Tuning an antibody against a colicin D domain

The target is a colicin D C-terminal domain-containing protein from Nostocales: MTIKYSNKQLLKKFKHAADFGLTGDFNPQRIPEWKNALEAHRISSETLEIMGTFRGRQVIHYFDPKTKLNAIYSEDKDFITAWKLSTQQIQQLETTGNLGGG

The starting binder is an antibody Fv: VH: EVKLVESEGGLVQPGSSMKFSCTASGFPFGVFYMAWVRQVPGKGLEWVANIKNNGSSTDYLDSLKSRFIISRDNAKNILYLQMSSLKSEDTATYYCARKFSLYSPLYWGQGTTLTVSS VL: DIVMTQSQKFMSTSVGDRVSVTCKASQNIKSKLAWYQQKPGQSPKALIYSSNARASGVPDRFTGSGSGTDFTLTINNVQSEDLAYFCQQQLSSGKTFGGGTKLEIK

Antibody residues are marked HC for the heavy chain or LC for the light chain, and numbered sequentially along each. Unmarked residues belong to the target. All structures and outcomes here are computed, and none has been confirmed by experiment.

The site includes a strand bearing L48, I50 and M51, a helix bearing Q91, E94, T95 and T96, and loops carrying S45, E46, P65 and K66. The HC starts against I50, M51 and the end of the helix, the LC covers L48 and those loops, and both reach E94. Each variant is built on the best design so far, the working design, and judged against it.

LC K32 hydrogen-bonds to the backbone of S45 and T47, while LC N52 grazes K66 and LC A55 grazes E94. With LC K32N, LC N52H and LC A55N, is predicted binding tighter, looser or the same? Much looser, and no reliable pose emerges. Asparagine may be too short to replace the lysine's backbone bonds, though any of the three mutations could be responsible.

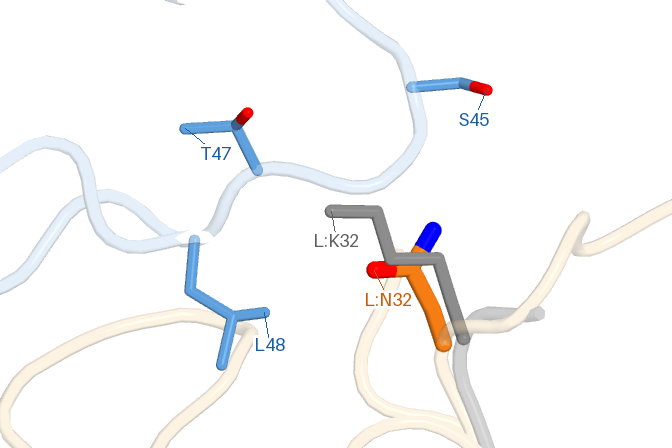
LC K32N, laid onto the earlier pose, with the old side chain in gray, the new one in orange and target residues S45, T47 and L48 in blue. Throughout, dashed lines are the polar contacts of just the one model drawn; the description keeps to bonds found in a majority of the models.

HC Y107, in CDR-H3, only brushes E94. Would HC Y107Q be expected to bind better or worse than the working design? Far worse, with no convincing placement on the target. So faint a contact does not explain so large a loss.

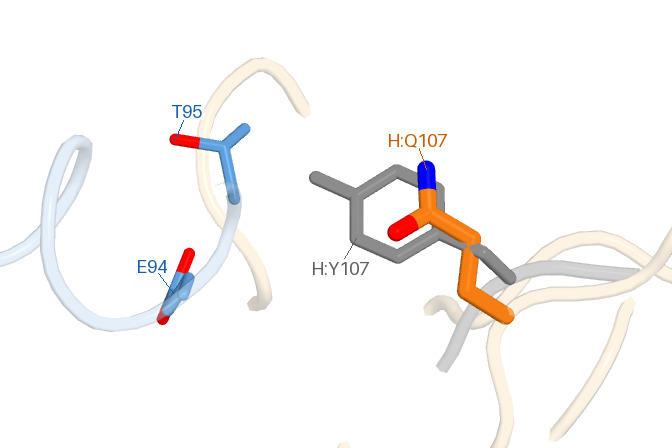
HC Y107Q beside target residues E94 and T95.

LC S50, in CDR-L2, makes a hydrogen bond to K66 through its backbone. Suppose LC S50D were present: would the modelled binder be poorer? Yes, much poorer, and its pose becomes uncertain. An acid near K66 sounds attractive, but E46 is also nearby and may repel it.

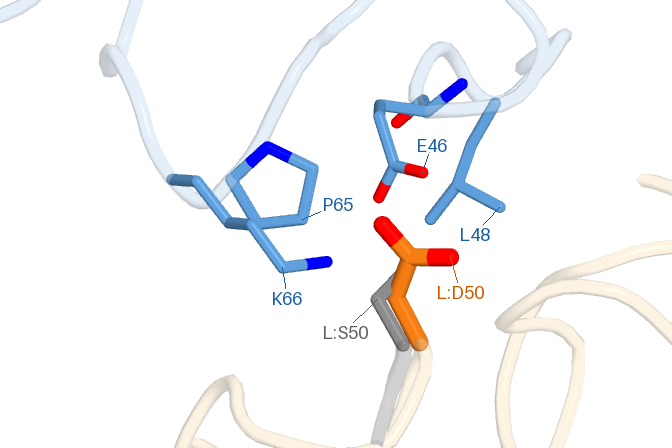
LC S50D, laid onto the earlier pose, among target residues E46, L48, P65 and K66.

HC F100, in CDR-H3, rests against I50 and E94. True or false: HC F100K strengthens predicted binding? False; it weakens sharply, leaving no dependable pose. Lysine could in principle pair with E94, but this spot between strand and helix seems to need a hydrophobic ring, and burying a charge there is probably costly.

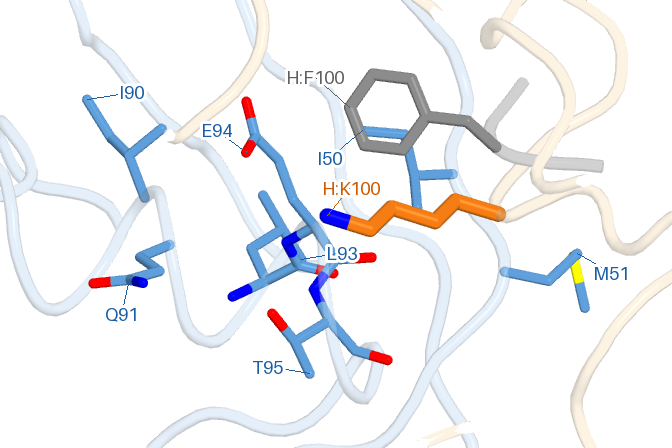
HC F100K, laid onto the earlier pose, with target residues including I50, L93 and E94.

HC N53, in CDR-H2, lies just within reach of M51, Q58 and E75. What's the verdict on HC N53Q? Favourable, with a large predicted gain. The glutamine settles against M51, probably because its extra methylene closes the gap to that flexible, nonpolar side chain. Elsewhere, HC F32 picks up T95 as HC V2 lets go of it, and HC V31 leaves G52 and Q58. The mutation joins the working design.

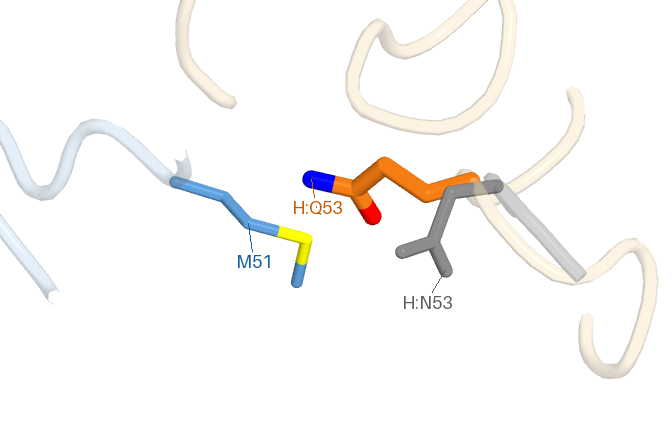
HC N53Q beside target residue M51, with the old binder laid onto the new pose.

HC R98 hydrogen-bonds to the backbone of T95. LC Y49, a framework residue, lies against L48 and P65 and hydrogen-bonds to E94. Do HC R98Q and LC Y49V make computed binding tighter, looser or the same? Far looser, without a trustworthy pose. Valine has neither the tyrosine's reach nor its hydroxyl, and glutamine is shorter than arginine, so both chains may lose their hold on the helix.

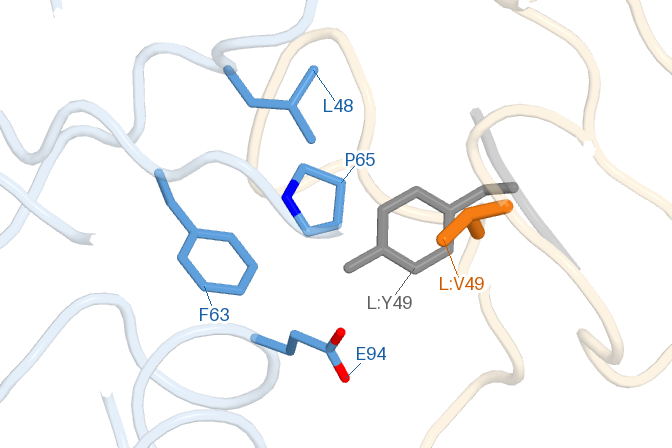
LC Y49V, laid onto the earlier pose, with target residues L48, F63, P65 and E94.

In CDR-H1, HC P28 touches T96 and HC F32 covers both T95 and T96. Would a variant with HC P28T and HC F32M bind better or worse? Much worse, by prediction. The threonine still meets T96 and HC R98 gains a bond to the backbone of E94, but the methionine keeps only T95. The end of the helix may prefer a flat ring, or the antibody loop may need proline's stiffness.

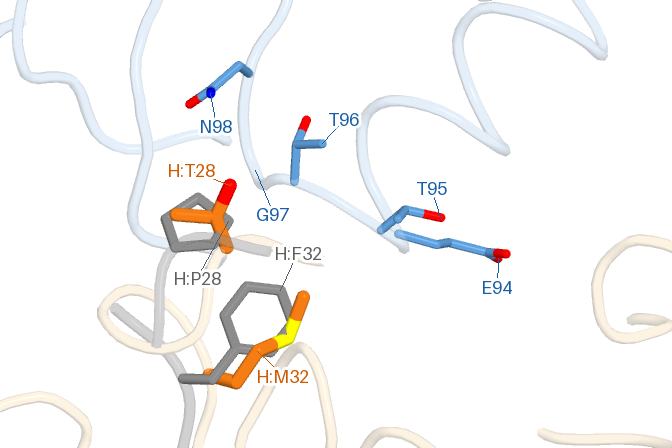
HC P28T and HC F32M along target residues E94 to N98.

HC Q53 leans on M51, and LC K32 now bonds to the backbone of S45 alone. Suppose HC Q53N and LC K32R were present: would this be a poorer binder? Yes, it is predicted to be far poorer. The arginine bonds to the backbone of S45 and T47 and touches L48, and HC V2, HC V31 and HC Y33 regain their starting contacts with T95, G52 and M51. But the asparagine only skims Q58, and HC F32 loses T95. Undoing the earlier gain is the likeliest cause, though the arginine is not tested alone.

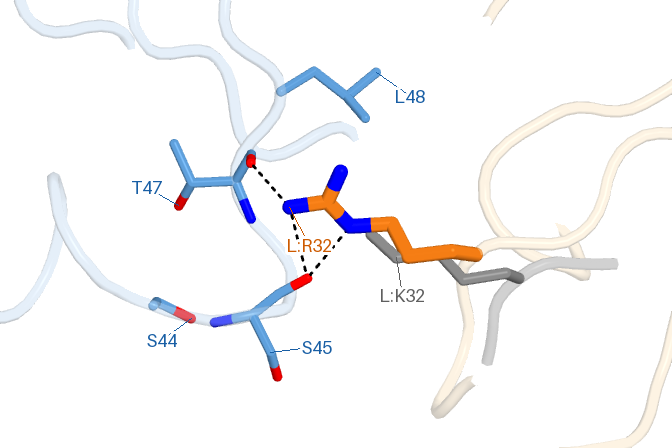
LC K32R near target residues S44, S45, T47 and L48.

HC Y107 sits at the edge of E94, while LC S56 touches Q91 and hydrogen-bonds to E94 through both backbone and side chain. True or false: HC Y107W with LC S56I strengthens modelled binding? False; it gets weaker. The tryptophan finds no lasting contact, and the isoleucine lies against I90 and Q91 with neither bond to E94. Nonpolar contact appears to be a poor trade for satisfying that carboxylate, although the tryptophan may share the blame.

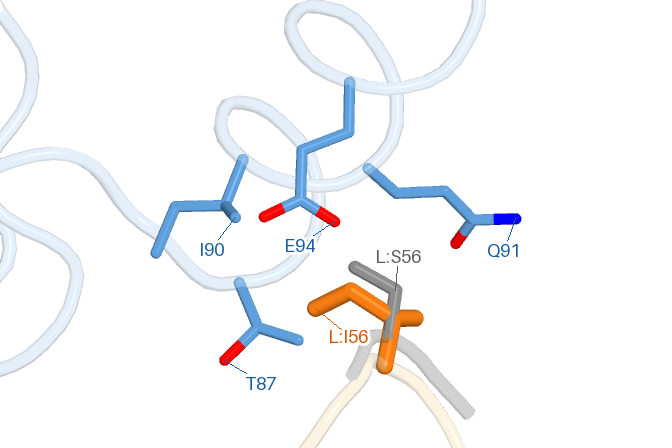
LC S56I with target residues T87, I90, Q91 and E94.

HC V31 contacts M51, and LC S51 hardly reaches K66. What's the verdict on HC V31L with LC S51D? Favourable: predicted binding improves. The leucine spans M51 and G52, and the aspartate forms a salt bridge with K66. Together these seem to outweigh the lost hydrogen bonds from HC R98 to T95 and from LC S50 to K66. Both mutations are kept. Aspartate fares badly next door at LC 50, which suggests that the charge needs precise placement.

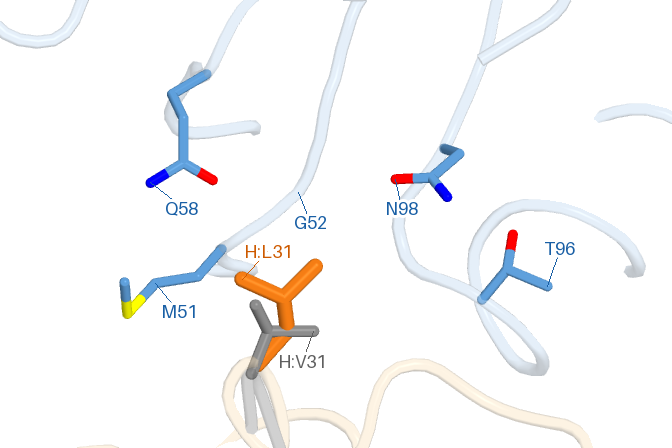
HC V31L with target residues M51, G52, Q58, T96 and N98.

HC Y103, HC Y107 and LC N52 make glancing contact with L48, E94 and K66, respectively. Would HC Y103F, HC Y107Q and LC N52D together be expected to bind better or worse? Worse than the working design. All three contacts stay marginal. HC R98 recovers its bond to T95, but K66 loses both its salt bridge with LC D51 and a hydrogen bond with LC S31, and LC Y49 no longer presses against E94. A second acid may disturb the arrangement around K66, and HC Y107Q has already done poorly alone.

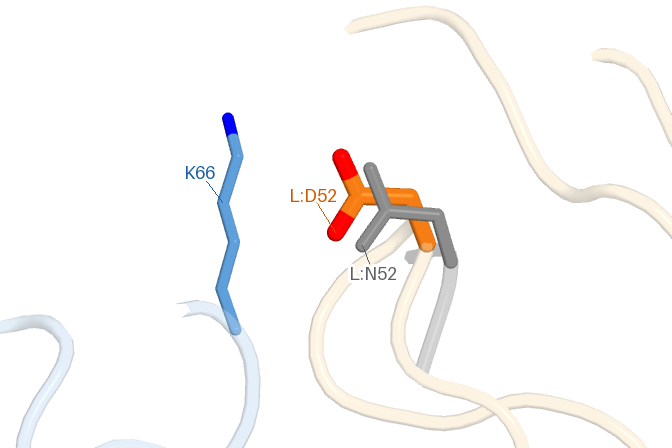
LC N52D beside target residue K66.

HC L31 lies against M51 and G52, LC A53 touches P65, and LC G94, in CDR-L3, has no regular partner on the target. Suppose HC L31S, LC A53V and LC G94P were present: would the binder be poorer? No, it is predicted to be better. The serine keeps M51, the valine reaches both P65 and K66, the proline stays off the interface, and HC R98 regains the backbone of T95. Valine's fuller coverage of the loop is a plausible reason, though the other two may contribute. All three are carried forward.

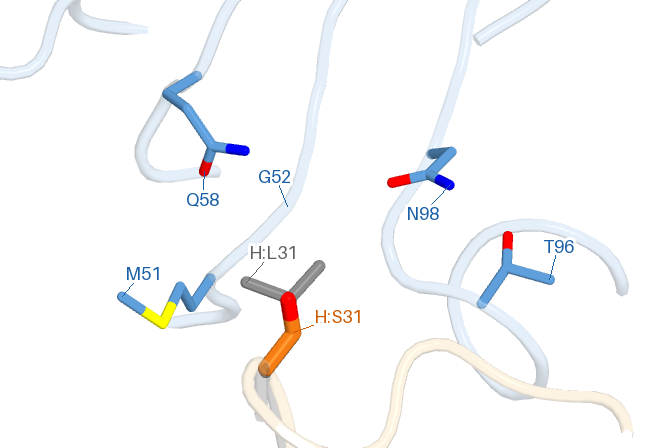
HC L31S with target residues M51, G52, Q58, T96 and N98.

HC R98, at the base of CDR-H3, donates that hydrogen bond to the backbone of T95. Is computed binding tighter, looser or the same with HC R98K? About the same. Lysine makes the same bond, so a long, positively charged donor seems to be enough. The working design keeps its arginine.

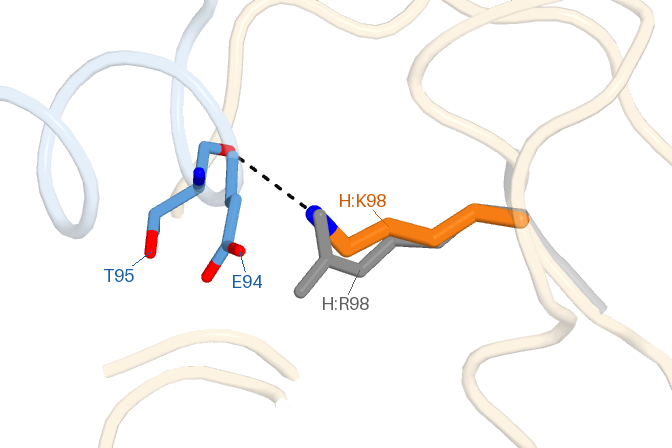
HC R98K beside target residues E94 and T95.

HC F100 now nestles against L48, I50 and E94, and LC S50 touches P65. True or false: HC F100L with LC S50R strengthens predicted binding? False; it becomes much weaker. The leucine loses L48. The arginine gains a salt bridge and a hydrogen bond with E46 and a backbone bond to K66, but brings its positive charge close to that lysine. The bonds from LC S31 to K66 and from HC S101 to the backbone of E49 disappear, as does the contact of HC F32 with T95. Charge repulsion and thinner hydrophobic coverage could both contribute.

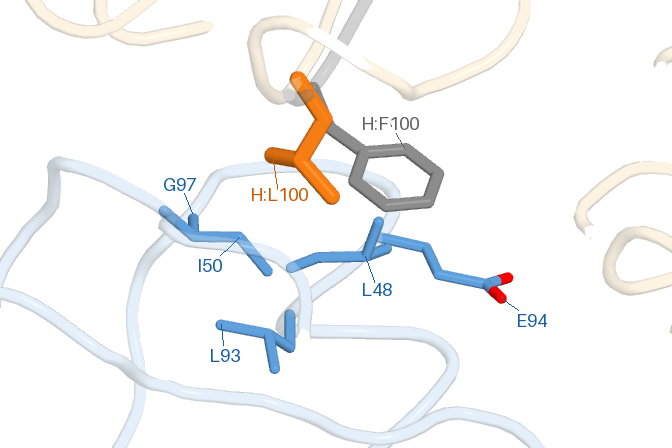
HC F100L among target residues L48, I50, L93, E94 and G97.

HC P28 rests on T96 and HC Q53 on M51, while LC S93 makes no consistent contact. What's the verdict on HC P28K, HC Q53N and LC S93P? Unfavourable, with far weaker modelled binding. The lysine trades T96 for a hydrogen bond to Q58, the asparagine scarcely reaches M51, and the new proline has no partner. HC R98 still touches T95 but shifts its bond to the backbone of E94. Shortening HC 53 again accompanies a large loss, though removing the CDR-H1 proline may add to it.

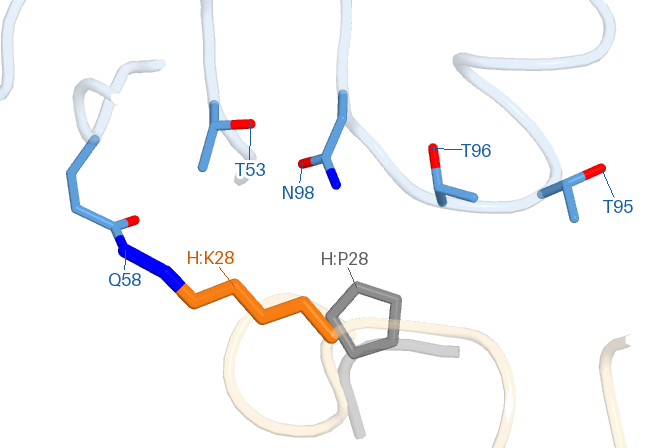
HC P28K with target residues T53, Q58, T95, T96 and N98.

HC Q53 meets M51, HC F100 covers L48, I50 and E94, and LC K32 bonds to the backbone of S45. Would HC Q53N, HC F100W and LC K32E together bind better or worse? Far worse in the prediction, which yields no credible pose. Each is suspect: asparagine shortens the reach to M51, tryptophan may be too bulky, and glutamate cannot donate the lysine's hydrogen bond and adds negative charge near E46.

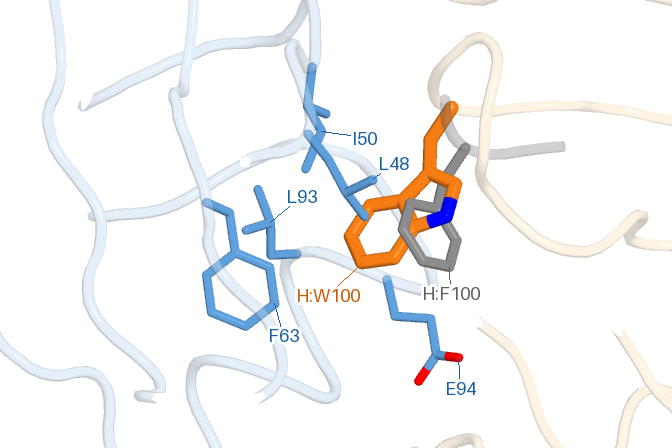
HC F100W among target residues L48, I50, F63, L93 and E94.

The best design overall differs from the start by HC V31S, HC N53Q, LC S51D, LC A53V and LC G94P. It is predicted to bind far better, through a confidently modelled interface: VH: EVKLVESEGGLVQPGSSMKFSCTASGFPFGSFYMAWVRQVPGKGLEWVANIKQNGSSTDYLDSLKSRFIISRDNAKNILYLQMSSLKSEDTATYYCARKFSLYSPLYWGQGTTLTVSS VL: DIVMTQSQKFMSTSVGDRVSVTCKASQNIKSKLAWYQQKPGQSPKALIYSDNVRASGVPDRFTGSGSGTDFTLTINNVQSEDLAYFCQQQLSSPKTFGGGTKLEIK

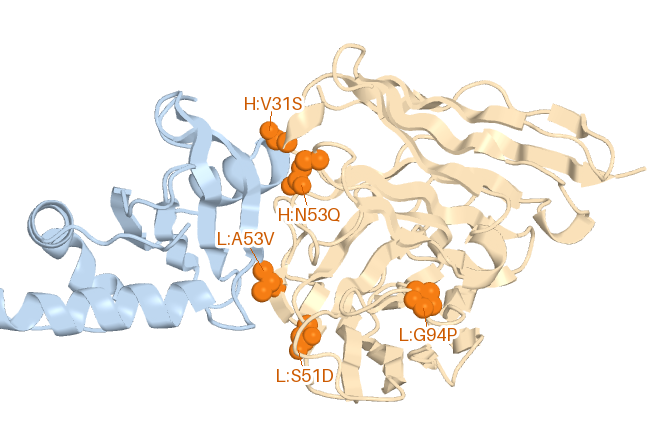
The whole final complex, with the target in pale blue, the binder in pale orange and the side chains that differ from the start as orange spheres.

Along the target's hydrophobic strand, the predictions favour phenylalanine at HC 100 against L48 and I50, and glutamine at HC 53 against M51, the only gain traced to a single mutation. At the helix, they favour hydrogen bonds to E94 from LC Y49 and LC S56, arginine or lysine at HC 98 for the backbone of T95, and HC P28 and HC F32 over the threonines. At the loops, they favour lysine at LC 32 for the backbone of S45, a small serine at LC 50, aspartate at LC 51 for K66, and valine at LC 53 over P65 and K66. Many of these preferences rest on mutations made in groups.

The predictions argue against charge at HC 100 or LC 50, against shortening HC Q53, and against replacing the interface's aromatic residues, even the lightly engaged HC Y107. Extra contacts alone are a poor guide, since several variants gain them while losing existing ones and are predicted to bind more weakly.